Side-chain replacements in a nanobody against a RelE/ParE family toxin

The starting design is a nanobody modelled against a type II toxin-antitoxin system RelE/ParE family toxin from the DPANN group. Every structure and binding outcome here is computed, not measured.

Target sequence: MFQVVLGPAARRFLKKCETEIYGRMMEKIKQLCADPFPPDLKRVVGRKEKVFRVRVGDYRILYLVFYDKNELLIADIDKRSRAY

Starting nanobody: QVQLVESGGGVVQTGDSLMLSCTVSGHISNIDAMGWFRQTPRKQREFVAAIKEGTGKLIYGNSVKGRFTVSRDNAKNMVYLRMNSLKPEDTAVYFCAVWIITPLDSGTERLYFYWGQGTQVTVSS

A model of the two together, with the target as the first chain:
């Protein structure tokens, strides 16, 4: 299983989160540690790094996978932008 | 090293109450939350409840809100789950969990998940 590293934005989100989404987010991150390439992942285009995205309800997780370090970097957790 | 041991599971009837206990041992610092999740063979893991460190805010999964109560005793390093108005769909293995967020030198943090072996709760109709 990968070790989880939180970027500043992801850490801020989890520390402040006091709704049921906290538990769903933690379970999703745990699932990503076991398998970082679930069927619902998307690669974020327009970036130099291989950044992946998955959804949890109205939120998304942006993350990177570092095999050489056995690390999963959770770069951001934010609410999906509504169109218009 | 962190060890979590659940107890209090068993077989009960629909409408009954049951209290689960979790003993947390070892040296734990930087706890973000302590709580519970559950697992059935037919469902993925489901978040049940947690207590946020510092604020003491109680968080409940939608399926158990109003029926379950999470609590802790910091002096004894214990976490509890009181389950009221139990239904057959509450049948699961219940796991105690601790989420830890520890600072790293780089300005990032490491997230650790700790959980116990689980305790079976079976609710008969």
């Amino acid at each position: 299983m990968f070790q989880v590293v939180l970027g500043p934005a992801a850490r801020r989100f989890l520390k402040k989160c006091e709704t049921e989404i906290y538990g769903r987010m933690m379970e999703k991150i745990k699932q990503l540690c076991a398998d970082p390439f679930p069927p619902d992942l998307k690669r974020v285009v327009g970036r130099k790094e291989k950044v992946f995205r998955v959804r949890v309800g109205d939120y998304r997780i942006l993350y990177l996978v570092f095999y050489d370090k056995n690390e999963l970097l959770i770069a951001d957790i934010d609410k999906r932008s509504r169109a218009y | 090293q962190v060890q979590l041991v659940e107890s209090g599971g068993g077989v009960v009837q629909t409408g009954d109450s049951l209290m689960l206990s979790c003993t947390v041992s070892g040296h734990i610092s930087n706890i973000d939350a302590m709580g519970w999740f559950r697992q059935t063979p037919r469902k993925q893991r489901e978040f049940v409840a947690a207590i946020k460190e510092g604020t003491g805010k109680l968080i409940y999964g939608n399926s158990v809100k109003g029926r379950f109560t999470v609590s802790r005793d910091n002096a004894k390093n214990m976490v509890y789950l009181r389950m009221n108005s139990l239904k057959p769909e509450d049948t699961a293995v219940y796991f105690c969990a601790v989420w830890i967020i520890t600072p790293l030198d780089s300005g990032t943090e490491r997230l650790y998940f700790y959980w116990g072996q689980g305790t079976q709760v079976t609710v008969s109709s």

Numbering is sequential along each chain, not by an antibody scheme. The nanobody's CDR3 loop runs along a target strand, with Leu111 and Glu109 hydrogen-bonding backbone to backbone with target Val4 and Leu6. Binder Trp99 and Phe113 lie against target Met26 on a helix, while CDR1 and CDR2 gather around target Tyr22. Framework residues meet the helix near target Glu27 and Lys30. Each step makes replacements in the running best and is compared with it.

1. What happens with Lys57His in CDR2 and Ile101Lys in CDR3? Prediction: the effect is strongly negative, and the start remains the running best. Position 57 shifts from target Glu18 to Thr19, and binder Thr55 loses its hydrogen bond to Glu18. Lys101 still touches target Leu6, but a charge may sit poorly by that hydrophobic residue. Neither replacement can be blamed alone.

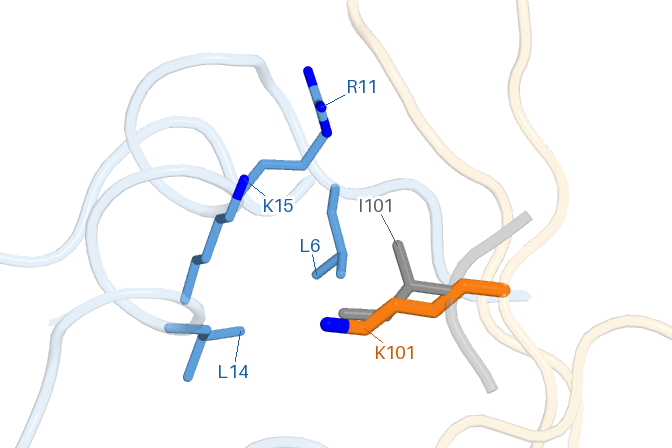
Ile101Lys near target Leu6, Arg11, Leu14 and Lys15, with the old side chain gray, the new one orange and the target blue. Throughout, dashed lines are the polar contacts of just the one model drawn; the text counts only contacts that most of the models share.

2. How do Leu111Ile and Phe113Ser, both in CDR3, fare? Prediction: the design is far less likely to bind, and the pair is dropped. Leu111 lay against target Val4, Leu6, Met26 and Ile29, and Phe113 against Met26, Ile29 and Lys30. The model cannot place the variant reliably, perhaps because this hydrophobic cover is both reshaped and reduced.

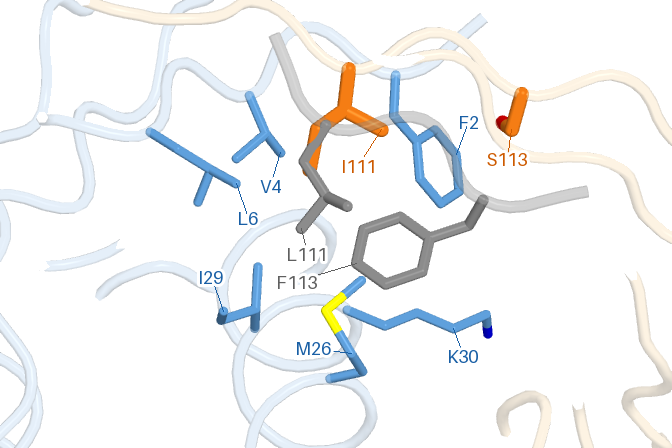
Leu111Ile and Phe113Ser beside target Val4, Leu6, Met26, Ile29 and Lys30.

3. And Leu111Ile with Thr55Tyr in CDR2? Prediction: a large negative effect, so neither is kept. Tyr55 gives up the hydrogen bond to target Glu18 and finds no steady partner. Ile111 holds the target strand but loses Met26 and Ile29, possibly because isoleucine branches closer to the backbone. Either change could contribute.

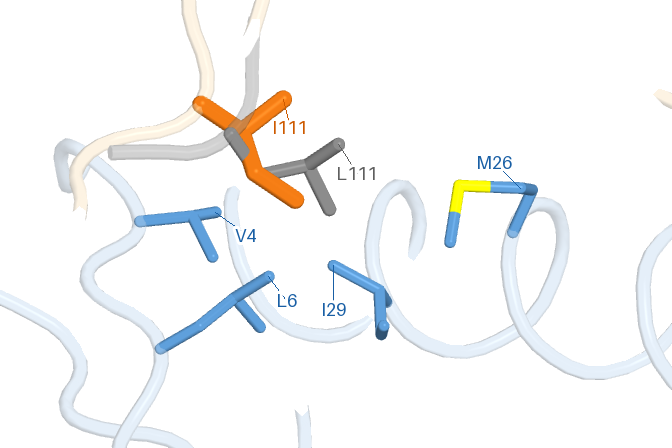
Leu111Ile among target Val4, Leu6, Met26 and Ile29.

4. What does Lys52Pro do in CDR2? Prediction: binding becomes much less likely, and the start stands. Lys52 hydrogen-bonded to the backbone of target Leu14 and Lys15 and leaned on Tyr22. Proline cannot donate such bonds and may distort the loop; no dependable binding position emerges.

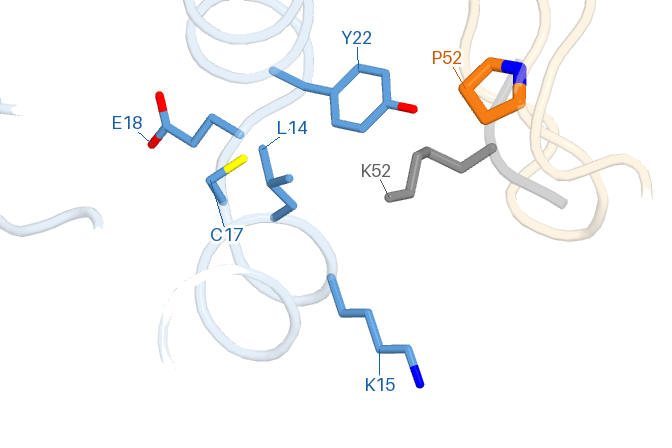
Lys52Pro near target Leu14, Lys15, Cys17, Glu18 and Tyr22.

5. What about Lys52Ile at the same position? Prediction: the effect is negative, and Lys52 stays. Isoleucine keeps contact with target Tyr22 but loses the bonds to the target backbone, and binder Thr55 lets go of Glu18. Together with step 4, this suggests that lysine's amino group helps anchor CDR2.

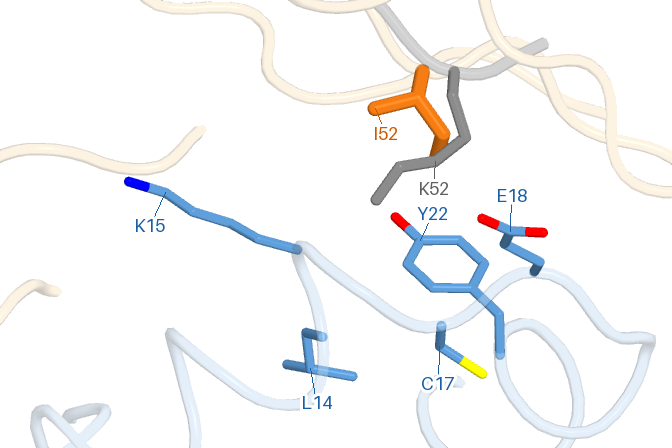
Lys52Ile near target Leu14, Lys15, Cys17, Glu18 and Tyr22.

6. Where do Ile101Val and Leu111Ser take CDR3? Prediction: the effect is strongly negative, and both are discarded. Both original side chains touched target Leu6, and the variant has no trustworthy placement. Shrinking both, and making one polar, plausibly leaves that patch poorly covered.

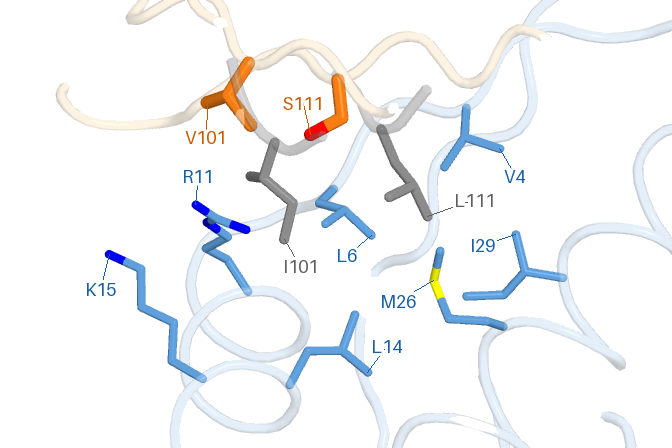
Leu111Ser and Ile101Val with target Val4, Leu6, Arg11, Lys15, Met26 and Ile29.

7. What follows from Trp99Ile, early in CDR3? Prediction: the effect is positive, and this becomes the running best. Isoleucine touches target Tyr22 and Met26, as tryptophan did. Framework Gln44 now reaches target Gln31, and Phe47 gains a backbone hydrogen bond to target Glu27, though binder Phe113 loses Ile29 and Lys30. The smaller side chain may let the framework settle closer to the helix.

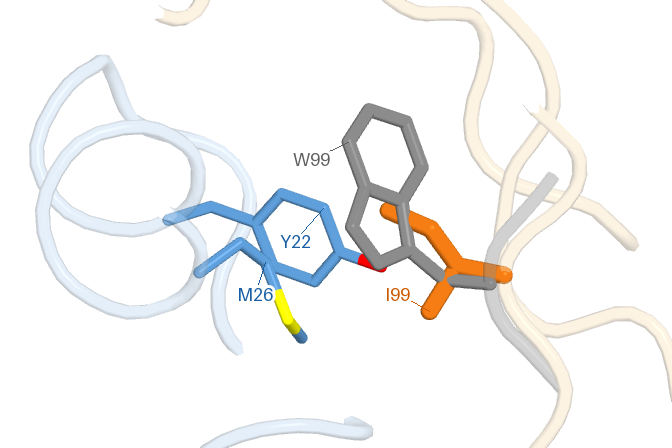
Trp99Ile beside target Tyr22 and Met26.

8. With Ile99 in place, how does Leu111Thr fare? Prediction: it is far less likely to bind and is set aside. Leucine lay against target Val4, Leu6 and Met26. Threonine is shorter and partly polar, probably a poor match for these neighbours, and the model finds no convincing arrangement.

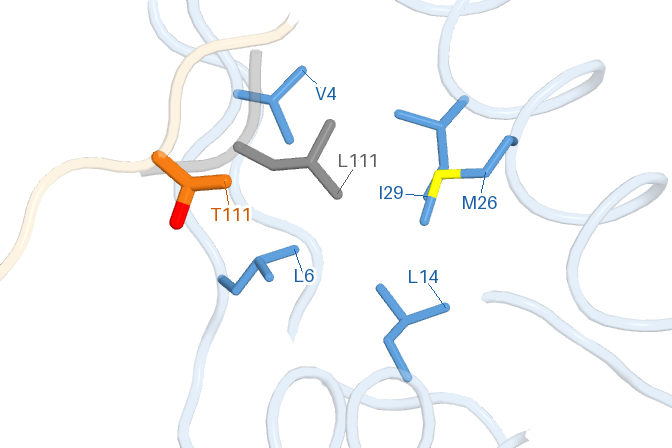
Leu111Thr, laid onto the earlier design's pose, with target Val4, Leu6, Leu14, Met26 and Ile29.

9. What comes of Glu109Arg with Leu111Val in CDR3? Prediction: a large negative effect leaves the running best unchanged. The backbone bonds survive, but the salt bridge to target Arg11 gives way to neighbouring positive charges, and Val111 falls short of target Met26. Repulsion and lost packing are both plausible causes.

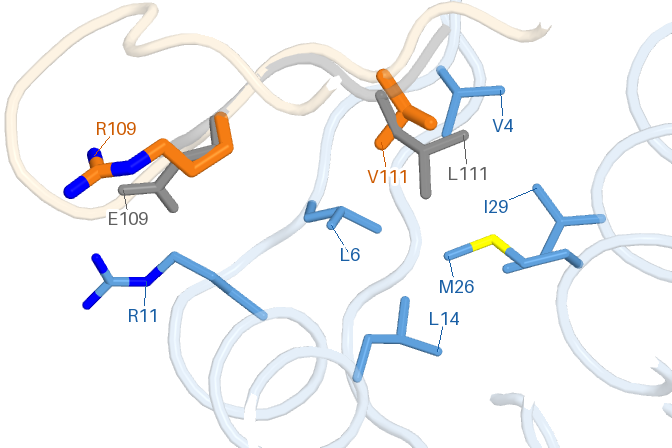
Glu109Arg and Leu111Val near target Val4, Leu6, Arg11 and Met26.

10. How does the larger Leu111Phe compare? Prediction: the effect is strongly negative, and leucine stays. Phenylalanine keeps the backbone bond and touches the same target Val4, Leu6 and Met26, so its own contacts do not explain the result. Binder Asp32 and Phe47 lose their hydrogen bonds to target Tyr22 and Glu27, hinting that the ring shifts the nanobody.

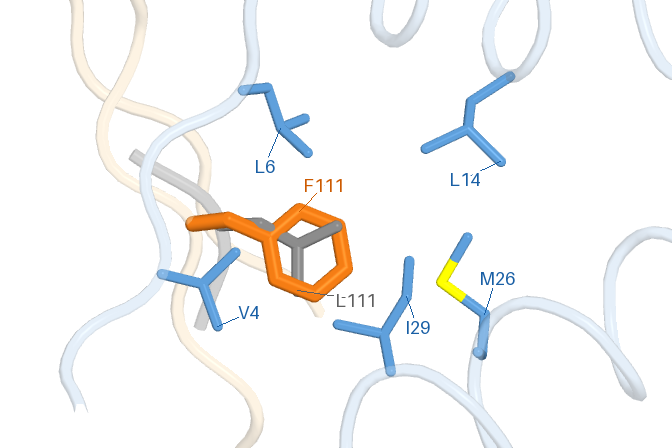
Leu111Phe among target Val4, Leu6, Leu14, Met26 and Ile29.

11. What does Thr108Lys do in CDR3? Prediction: the effect is about neutral, and it is not adopted. Lysine rests against target Val5 as threonine did, and binder Gln44 adds a hydrogen bond to target Gln31. The position seems to tolerate extra length and charge.

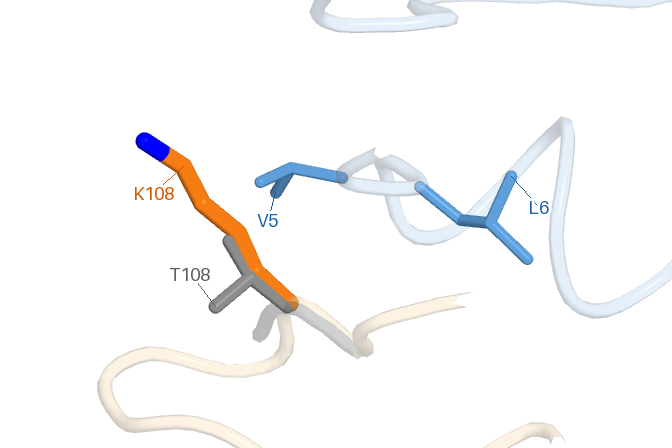
Thr108Lys beside target Val5 and Leu6.

12. What happens with Ile101Val on its own? Prediction: the design is less likely to bind, so Ile101 remains. Isoleucine touched target Leu6 and Lys15, whereas valine, one carbon smaller, touches only Arg11. Losing that packing apparently outweighs gains elsewhere, including a salt bridge from binder Asp32 to target Arg11.

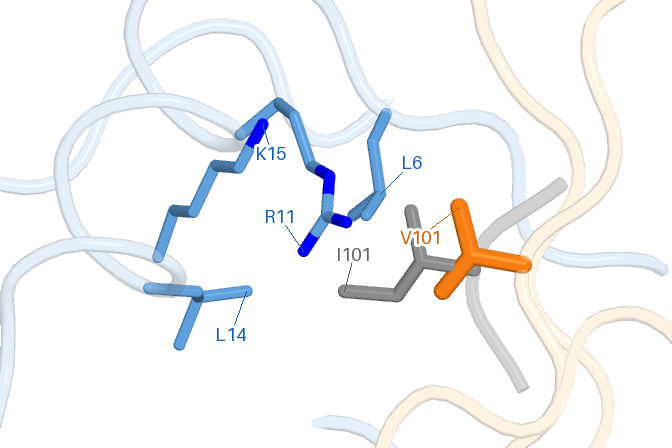
Ile101Val near target Leu6, Arg11, Leu14 and Lys15.

13. How about Ile59Asn in CDR2 with Gly107Tyr in CDR3? Prediction: the effect is strongly negative, and neither carries forward. Ile59 lay against target Glu18 and Tyr22, while Gly107 only grazed target Pro8. The variant's placement is uncertain; lost hydrophobic contact or new bulk in the loop could be responsible.

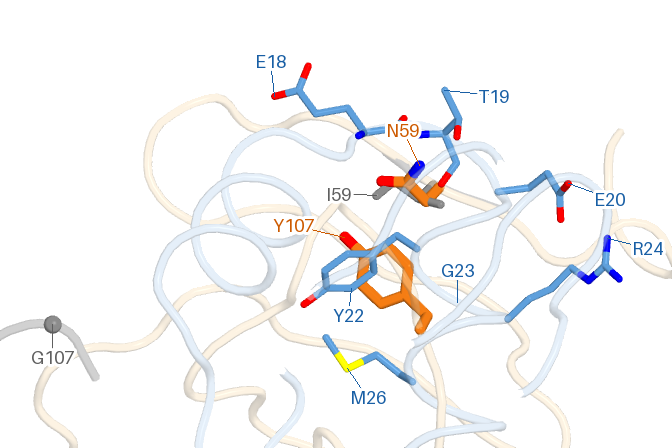
Ile59Asn and Gly107Tyr, laid onto the earlier design's pose, with target Glu18, Thr19, Glu20, Tyr22 and Gly23.

14. What does Thr108Tyr bring to CDR3? Prediction: essentially no change, so the running best holds. Tyrosine keeps target Val5 and adds Gly7, Pro8 and Leu73, while binder Glu109 gains a salt bridge to target Lys15. A wider contact area does not by itself improve the prediction.

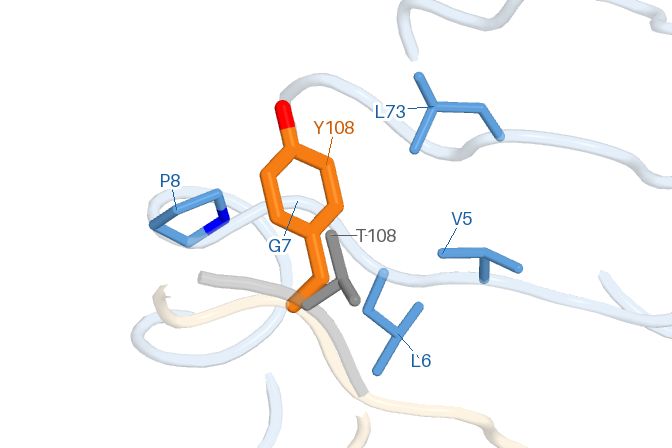
Thr108Tyr with target Val5, Leu6, Gly7, Pro8 and Leu73.

15. How does Asp32Glu play out in CDR1? Prediction: the effect is negative, and Asp32 is retained. Glutamate keeps the hydrogen bond to target Tyr22, but its salt bridge is with Arg11 instead of Lys15. Neither it nor binder Ile99 now lies against Tyr22, so the extra length may loosen the fit around that ring.

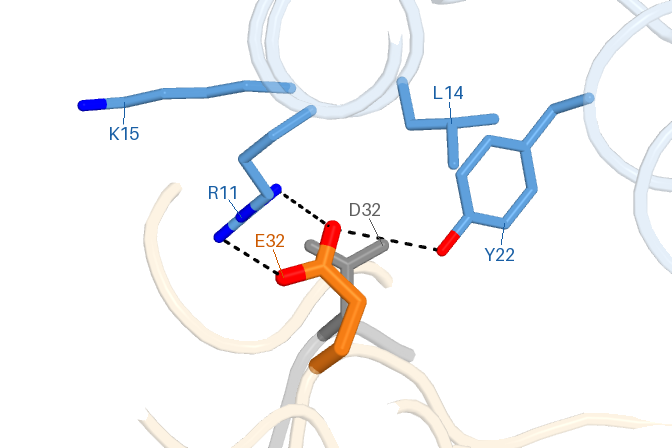
Asp32Glu near target Arg11, Leu14, Lys15 and Tyr22.

16. What if Thr108Tyr comes with Glu109Gly? Prediction: the design is more likely to bind, and both enter the running best. Tyr108 leaves target Val5 for Gly7, Pro8 and Leu73. Gly109 keeps the backbone bond to target Leu6 but surrenders the salt bridge to Arg11, which binder Ile101 now touches. Since tyrosine alone was neutral, glycine makes the difference in this setting, perhaps by letting the loop relax. It was not tried without tyrosine.

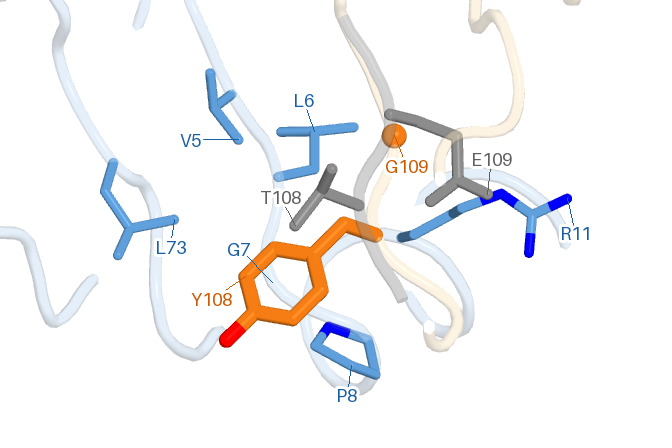
Thr108Tyr and Glu109Gly with target Val5, Leu6, Gly7, Pro8, Arg11 and Leu73.

17. What results from Asp32Tyr in CDR1 and Leu104Arg in CDR3? Prediction: a large negative effect, and both are rejected. Asp32 hydrogen-bonded to target Tyr22, while Leu104 only brushed target Val5. The model cannot settle on a position for the variant. Crowding at 32 would fit step 15, but the arginine may also matter.

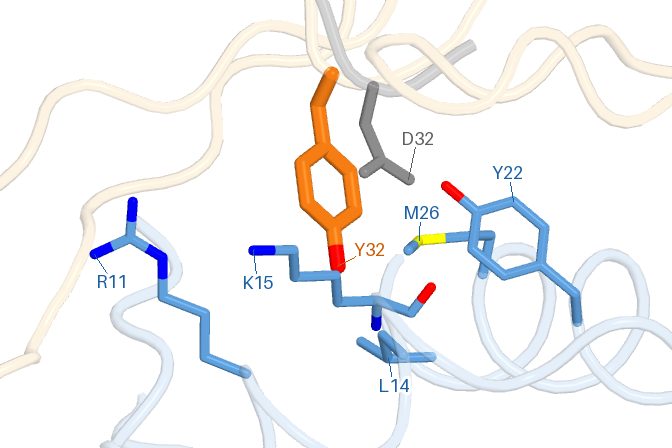
Asp32Tyr near target Arg11, Leu14, Lys15, Tyr22 and Met26.

The best design overall comes from step 16 and carries Trp99Ile, Thr108Tyr and Glu109Gly. Its interface is modelled with confidence, and it is predicted to be more likely to bind than the start.

Final nanobody: QVQLVESGGGVVQTGDSLMLSCTVSGHISNIDAMGWFRQTPRKQREFVAAIKEGTGKLIYGNSVKGRFTVSRDNAKNMVYLRMNSLKPEDTAVYFCAVIIITPLDSGYGRLYFYWGQGTQVTVSS

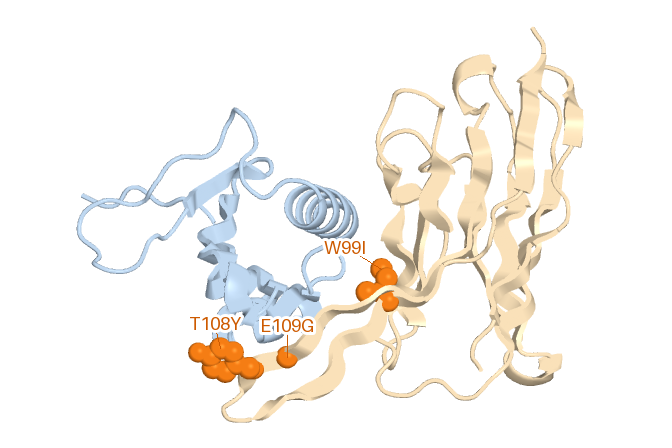
The whole final complex, with the target pale blue, the binder pale orange and side chains that differ from the start as orange spheres.

So what does this target want? The predictions favor a CDR3 paired with the target backbone at Val4 and Leu6, with Leu111 against target Val4, Leu6, Met26 and Ile29. Every design that replaced this leucine fared far worse, including the single changes to threonine and phenylalanine. Nearby, they favor isoleucine over valine at binder position 101 and over tryptophan at 99.

Around target Tyr22, they favor the short, acidic Asp32 and a Lys52 that can hydrogen-bond to the target backbone. Binder Thr55, Ile59 and Phe113 are sensible to keep, though each was changed only in pairs. Binder position 108 is tolerant, and with tyrosine there, glycine at 109 is preferred to a salt-bridging glutamate.

The predictions argue against resizing Leu111, removing the amino group at 52 or lengthening Asp32 and, less certainly, against positive charge at 101 or 109, near target Arg11.